Q: The target is the plasmid stabilization system protein ParE from Sphingobacteriaceae, or possibly one domain of it: MSLPILWTDEAKETFDNTLIQIEHKWGTSSAAKFVSQANRTLNTITLQPYLFKASYTSNVRQAFITKQTSMFYEVHSTYIAVLFFWDNRQEPIL

The starting nanobody, numbered sequentially along its chain, is: QVQLVESGGGLVQAGGSLRLSCAASGSISSFLATGWYRQAPGKQRELVAAITSTGRIIYADSVKGRFTLSRDNAKNTVYLQMNSLKPEDTAVYYCNVWDVRDYWGQGTQVTVSS

Predicted complex (target, then binder):
């Protein structure tokens, strides 16, 4: 049985910022594709919450949406928390 | 649990217009994006238009300038106004909402004849 997803305010803001950057840099087609890819990744983690491995030092997991963008999340006993979206070309935070 | 009901599909001549509606049964508060996908026979489902939780709207290139997504929060409904319809817009259109889970409507057929 899949776990419900809860969104932090930071996740909502970083998702929007990522969309803005993608649309600005690569156009609306790329931004639309990113939304579809994020949707598919969310479905995957609701069915397989542990598919992406956790950080050595935390319970935070990194799901790759694209080569350029990851979604960070935690698995809790009754829900999955989506924490933020991150540009993979920046210094790794985990 | 969220239930989605699409309406507004049908048969229309090229150049015509249709307005799709997606009514949600319940508050949509925790989501990534709400919008419309479509699937033509033999093709994969593709995003048409979506609105994010902060109000940003994204359109596929193939519909930009012709389709307009809007939201009526009081009615818990999302609309897709489709103008200047082309035969290649023929597809089943699905409403998608991310609340605590991924919810899909049953689909509404849009057929654009020459």
């Amino acid at each position: 049985m899949s776990l419900p997803i809860l969104w932090t305010d930071e996740a909502k803001e970083t998702f929007d910022n990522t969309l803005i950057q993608i649309e600005h840099k690569w156009g609306t087609s790329s931004a639309a594709k990113f939304v579809s890819q994020a949707n598919r990744t969310l479905n995957t983690i609701t069915l397989q919450p542990y598919l992406f491995k956790a950080s050595y030092t935390s319970n935070v997991r990194q799901a790759f949406i694209t080569k350029q963008t990851s979604m960070f999340y935690e698995v809790h006993s009754t829900y999955i928390a989506v924490l933020f979206f991150w540009d993979n070309r920046q210094e790794p935070i985990l | 649990q969220v239930q989605l009901v699409e309406s507004g599909g049908g048969l229309v001549q090229a150049g015509g217009s249709l307005r799709l509606s997606c009514a949600a049964s319940g508050s949509i508060s925790s989501f990534l994006a709400t919008g419309w996908y479509r699937q033509a026979p033999g093709k994969q489902r593709e995003l048409v238009a979506a609105i994010t939780s902060t109000g940003r709207i994204i359109y596929a290139d193939s519909v930009k300038g012709r389709f307009t997504l809007s939201r009526d929060n009081a009615k818990n409904t999302v609309y897709l106004q489709m103008n200047s319809l082309k035969p290649e817009d023929t597809a089943v259109y699905y409403c998608n909402v991310w609340d605590v889970r991924d919810y899909w409507g049953q689909g509404t057929q849009v057929t654009v004849s020459s």

A: All structures and effects on binding here are a model's predictions, presumably reasonable but not measured.

Q: How does the nanobody fare with T52→A/R101→K/D102→Y?

A: It ranks worse, so the starting design stays. Originally, T52 in CDR2 hydrogen-bonds to target D16, while R101 and D102 in CDR3 bond to target S2 and N43. Alanine lacks threonine's hydroxyl, which may matter, but the candidate's placement is too uncertain to identify new contacts.

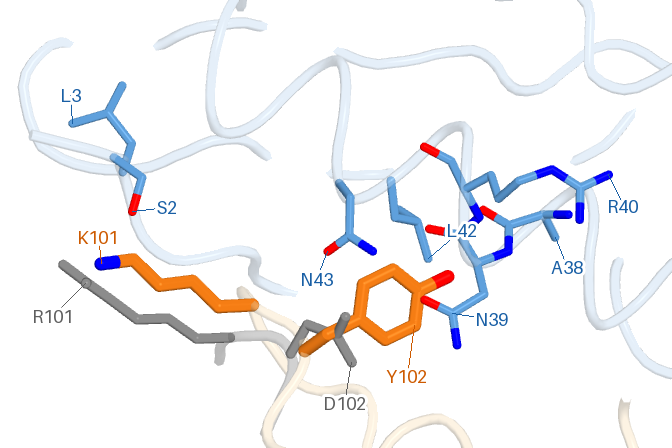
D102→Y and R101→K are overlaid on the earlier pose near target S2, N39 and N43, with old side chains gray, new ones orange and target residues blue. The close-ups each come from a single predicted structure, whose polar contacts are dashed; the description keeps to bonds found in a majority of the models.

Q: What about S30→N/W98→L/V100→A?

A: This candidate comes out ahead in the prediction and becomes the best design so far. In CDR3, L98 gives up tryptophan's hydrogen bond to target N39 but lies against target F15, N39 and L42. Position 100 trades a backbone bond with target I5 for one with N39, and N30 in CDR1 grazes target W7. Smaller side chains may let CDR3 settle differently, though no edit is isolated.

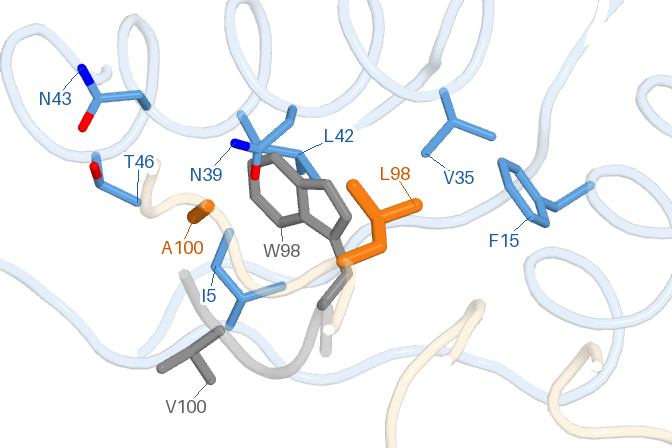
W98→L and V100→A appear near target F15, N39 and L42, with the old binder overlaid on the new pose.

Q: What does L32→I/Y59→L/D102→R do?

A: It is predicted to destabilize the complex and is dropped. In CDR1, I32 keeps leucine's contacts with target W7, K12 and F15 but misses F85, perhaps because it branches closer to the backbone. Position 59 loses its backbone bond to target T28, and R102 finds no lasting partner.

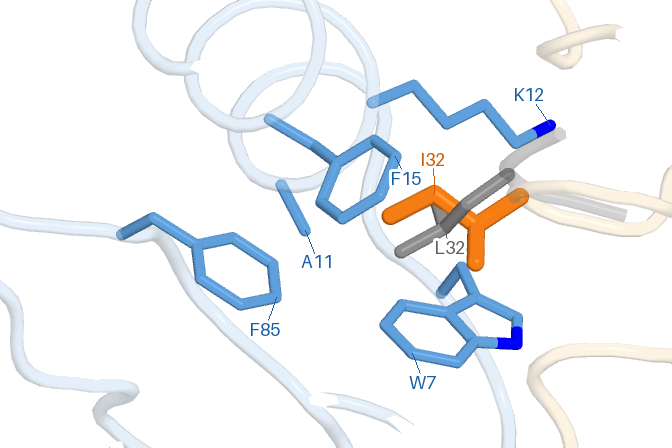
L32→I is shown with target W7, K12, F15 and F85.

Q: And R56→Y/R101→Y?

A: The ranking is essentially unchanged, and neither edit is kept. In CDR2, Y56 rests on target I20 as arginine does and adds a hydrogen bond to target E23. Y101, like the arginine in this pose, only brushes the target.

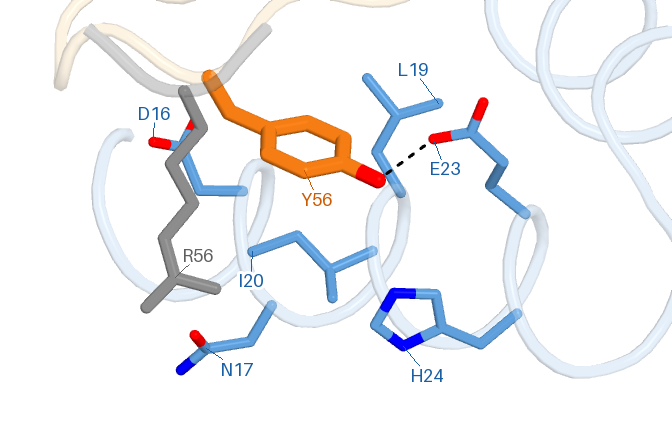
R56→Y is shown with target I20 and E23.

Q: What happens with T54→K/D99→E/D102→N?

A: The candidate ranks far better, and all three edits carry forward. In CDR2, T54 hydrogen-bonds to target D16, whereas the longer K54 lies along target K12, E13 and D16 and forms a salt bridge with E13. A positive charge plausibly suits this acidic stretch of helix. In CDR3, positions 99 and 102 go from grazing target N39 to forming hydrogen bonds: E99 through its backbone to target W7, and N102 to target N39 and N43. The credit cannot be divided among them.

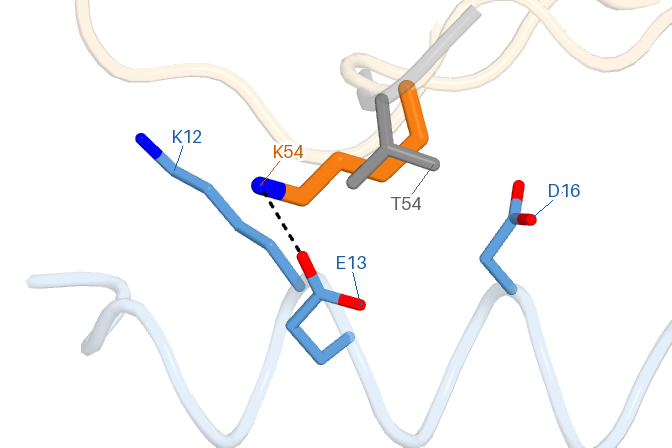
T54→K is shown with target K12, E13 and D16.

Q: How about L98→R/A100→F/R101→K?

A: It falls far behind in the prediction and is discarded. R98 gains hydrogen bonds to target N39 and N43, but puts a charge beside the nonpolar W7 and L42, which may be costly. F100 touches target P4 and keeps the backbone bond to target I5 that A100 now makes. K101 loses arginine's bonds to target S2.

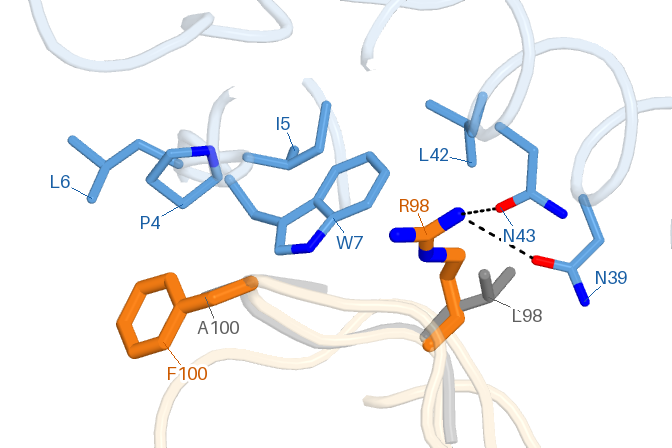
L98→R and A100→F are shown with target P4, I5, W7, N39 and L42.

Q: What comes of N30→E/L32→I/R56→V?

A: These edits are predicted to destabilize the complex greatly, and none is kept. E30 loses asparagine's contact with target W7 and its hydrogen bond to target K12, despite carrying a charge opposite to lysine's. I32 again misses target F85. V56 still touches target L19 and I20 but cannot make the salt bridge R56 now has with target D16.

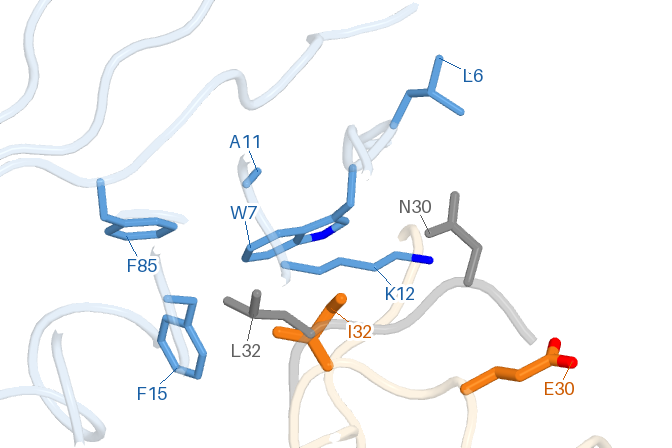
L32→I and N30→E are shown with target W7, K12, F15 and F85.

Q: How does A33→T/T34→I in CDR1 compare?

A: It ranks better and becomes the best design so far. A33 only grazes target F15, while the larger T33 rests against it, possibly filling spare room. Position 34 has no steady target contact before or after, so any effect there is probably indirect. Elsewhere, binder L98 trades contact with target N39 for W7.

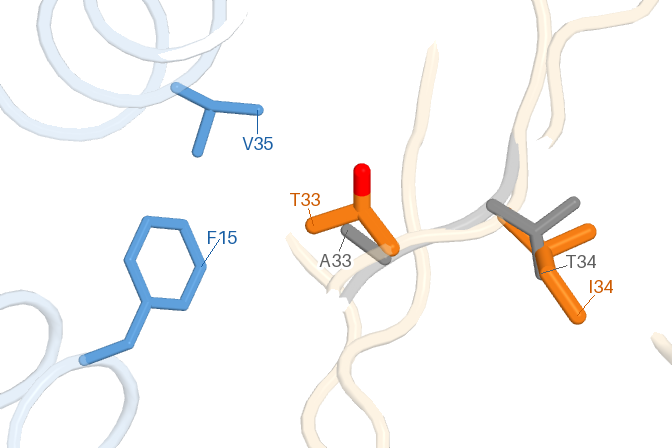
A33→T and T34→I are shown with target F15 and V35.

Q: And T33→L/K54→T?

A: The pair ranks much worse and is set aside. L33 keeps target F15 and also reaches V35. T54 regains its hydrogen bond to target D16 but loses lysine's reach to K12 and E13. That fits a preference for lysine, although leucine's bulk could also be responsible.

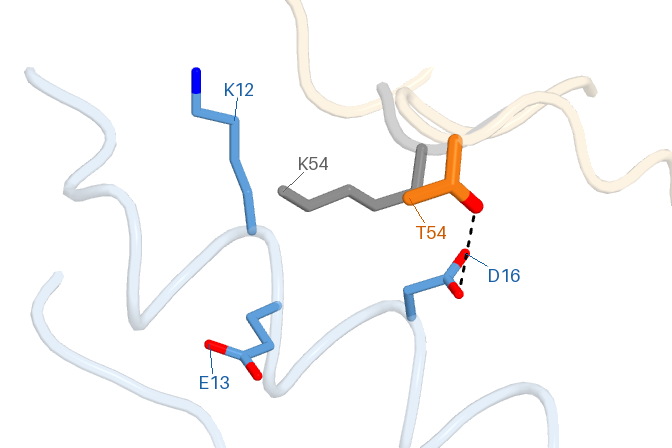
K54→T is shown with target K12, E13 and D16.

Q: What is the effect of N30→Q/L32→N/I58→E?

A: The candidate comes out far behind in the prediction and is dropped. No reliable pose emerges, so only the old contacts offer clues. N30 bonds to target K12, L32 sits against target W7, F15 and F85, and I58 in CDR2 covers target L19, A31 and A32. Polar replacements probably suit those two hydrophobic patches poorly.

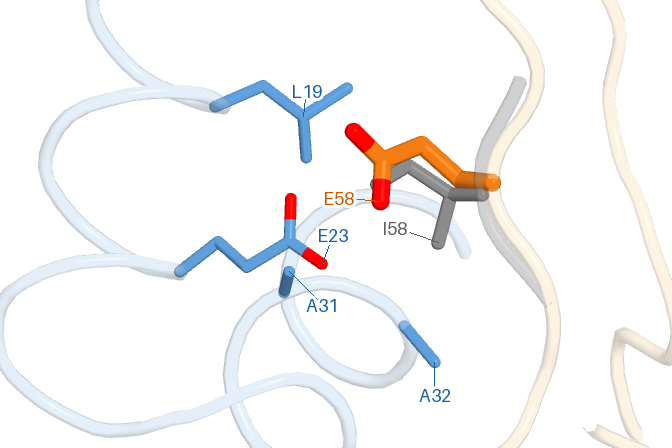
I58→E is overlaid on the earlier pose beside target L19, A31 and A32.

Q: What about F31→Y/S53→N/R56→K?

A: It ranks far worse, leaving the best design so far in place. Y31 loses phenylalanine's faint contact with target W7 and K12, and N53 loses serine's contact with K12. K56 forms a salt bridge with target E23 instead of D16 and leaves L19 and I20. Keeping the charge thus does not preserve arginine's contacts in this combination.

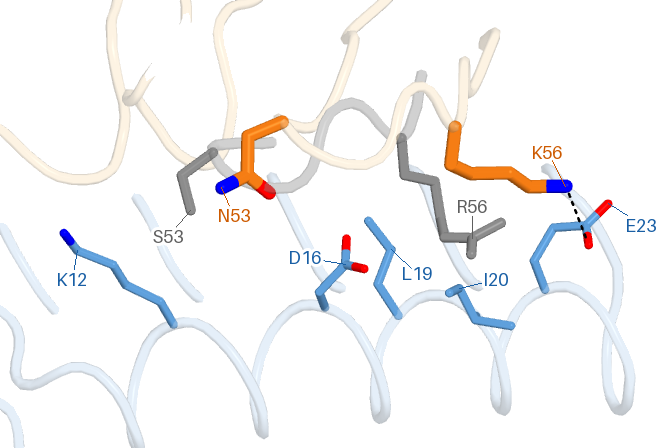
R56→K and S53→N are shown with target K12, D16, I20 and E23.

Q: How does F31→L/R56→I/R101→Y do?

A: A large destabilization of the complex is predicted, so it is not kept. The pose shifts, and Y101 leaves arginine's partner, target S2, to lie against I5, L42, N43 and T46. Meanwhile L31 has no steady contact, I56 loses the salt bridge to target D16, and binder L32 and T33 lose target F85 and F15, respectively. The new CDR3 contacts apparently do not compensate.

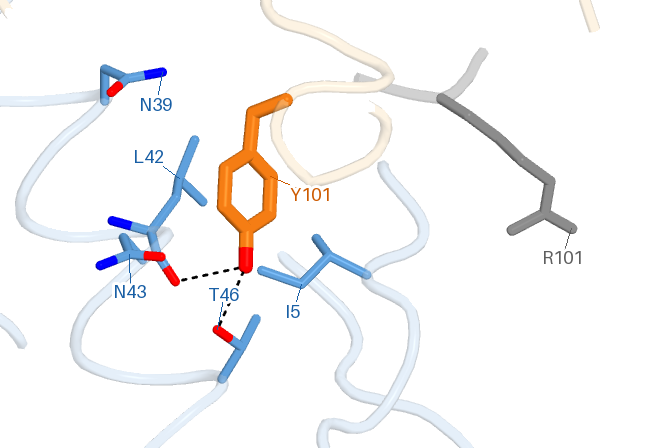
R101→Y appears near target I5, L42, N43 and T46, with the old binder overlaid on the new pose.

Q: And L32→R/L98→R?

A: This ranks far worse and is dropped. Both leucines touch target W7, with L32 also on target F15 and F85 and L98 on target L42. The arginines cannot be placed reliably, but burying charges against this nonpolar surface is a likely cause.

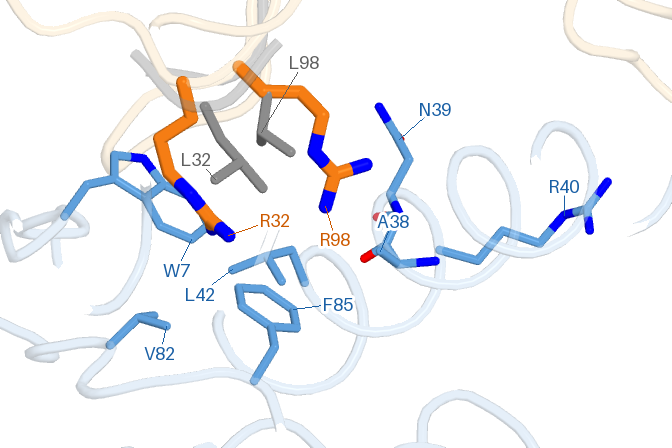
L32→R and L98→R are overlaid on the earlier pose near target W7, L42 and F85.

Q: What does F31→Q/L32→W/R101→Q give?

A: It ends up far behind in the prediction and is discarded. W32 holds none of leucine's aromatic contacts, suggesting that hydrophobicity needs the right shape here. Q101 exchanges the bonds to target S2 for contact with target L42, and Q31 only skims target K12.

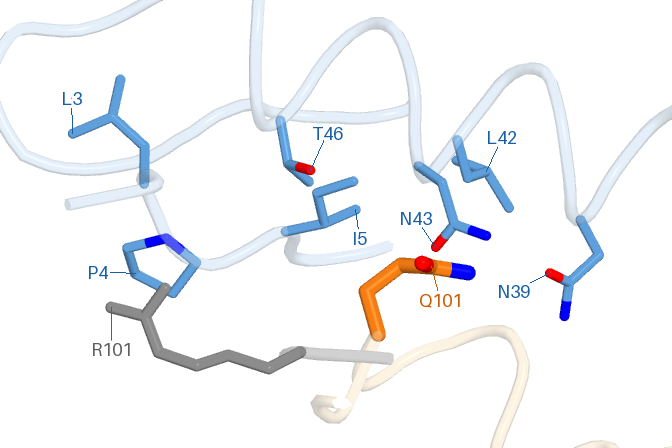
R101→Q is shown with target I5, L42 and N43.

Q: How about N30→Y/A50→S?

A: The candidate ranks worse, and neither edit stays. Y30 merely brushes target W7 and K12, losing asparagine's hydrogen bond to K12. Position 50 in CDR2 grazes target V35 either way, so the lost bond is the more visible explanation.

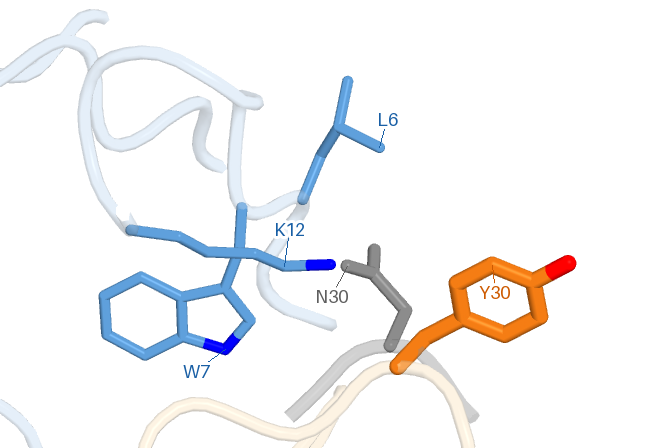
N30→Y is shown with target W7 and K12.

Q: And S29→H/L98→V?

A: It comes out about level in the prediction and is not adopted. H29 in CDR1 loses serine's faint contact with target K12. V98 keeps target W7 but no longer reaches L42, suggesting some tolerance for a shorter nonpolar side chain.

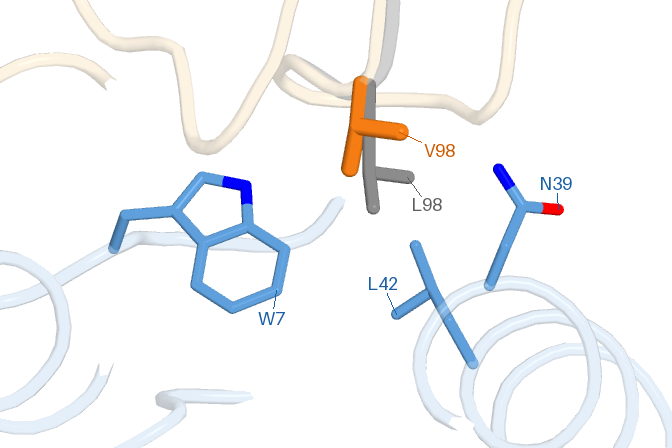
L98→V is shown with target W7, N39 and L42.

Q: Which design is best overall?

A: The one carrying S30→N/A33→T/T34→I/T54→K/W98→L/D99→E/V100→A/D102→N. It ranks far better than the start, with a confidently predicted interface: QVQLVESGGGLVQAGGSLRLSCAASGSISNFLTIGWYRQAPGKQRELVAAITSKGRIIYADSVKGRFTLSRDNAKNTVYLQMNSLKPEDTAVYYCNVLEARNYWGQGTQVTVSS

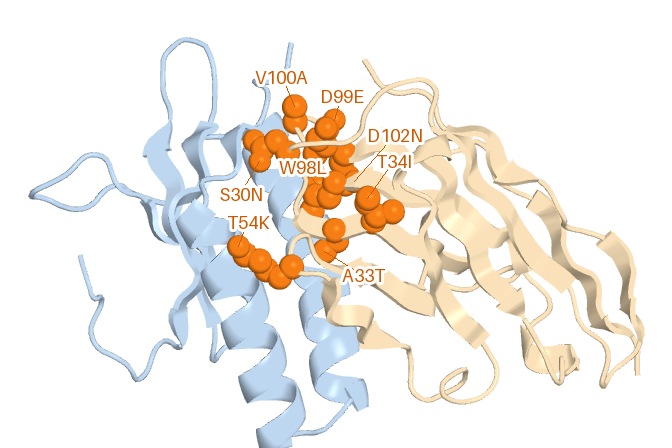
The final complex shows the target in pale blue and the binder in pale orange, with side chains that differ from the start as orange spheres.

Q: What does this target want from a binder?

A: The predictions favor well-fitted, moderately sized side chains on its hydrophobic surfaces. Binder L32 meets target W7, F15 and F85, T33 rests on F15, and leucine or perhaps valine at 98 meets W7. Binder I58 and framework L47 cover target L19, A31, A32 and V35.

Around these, they favor polar partners. Binder N30 bonds to target K12, while T52, the long, positive K54 and R56 gather around target D16, with K54 also reaching E13. In CDR3, the backbone at 99 and 100 bonds to target W7 and I5, R101 holds target S2, and N102 bonds to target N39 and N43.

The predictions disfavor candidates that put charge on the hydrophobic patches, replace binder L32 or N30, or shorten position 56. Since the edits come in groups, these preferences for single positions remain inferences.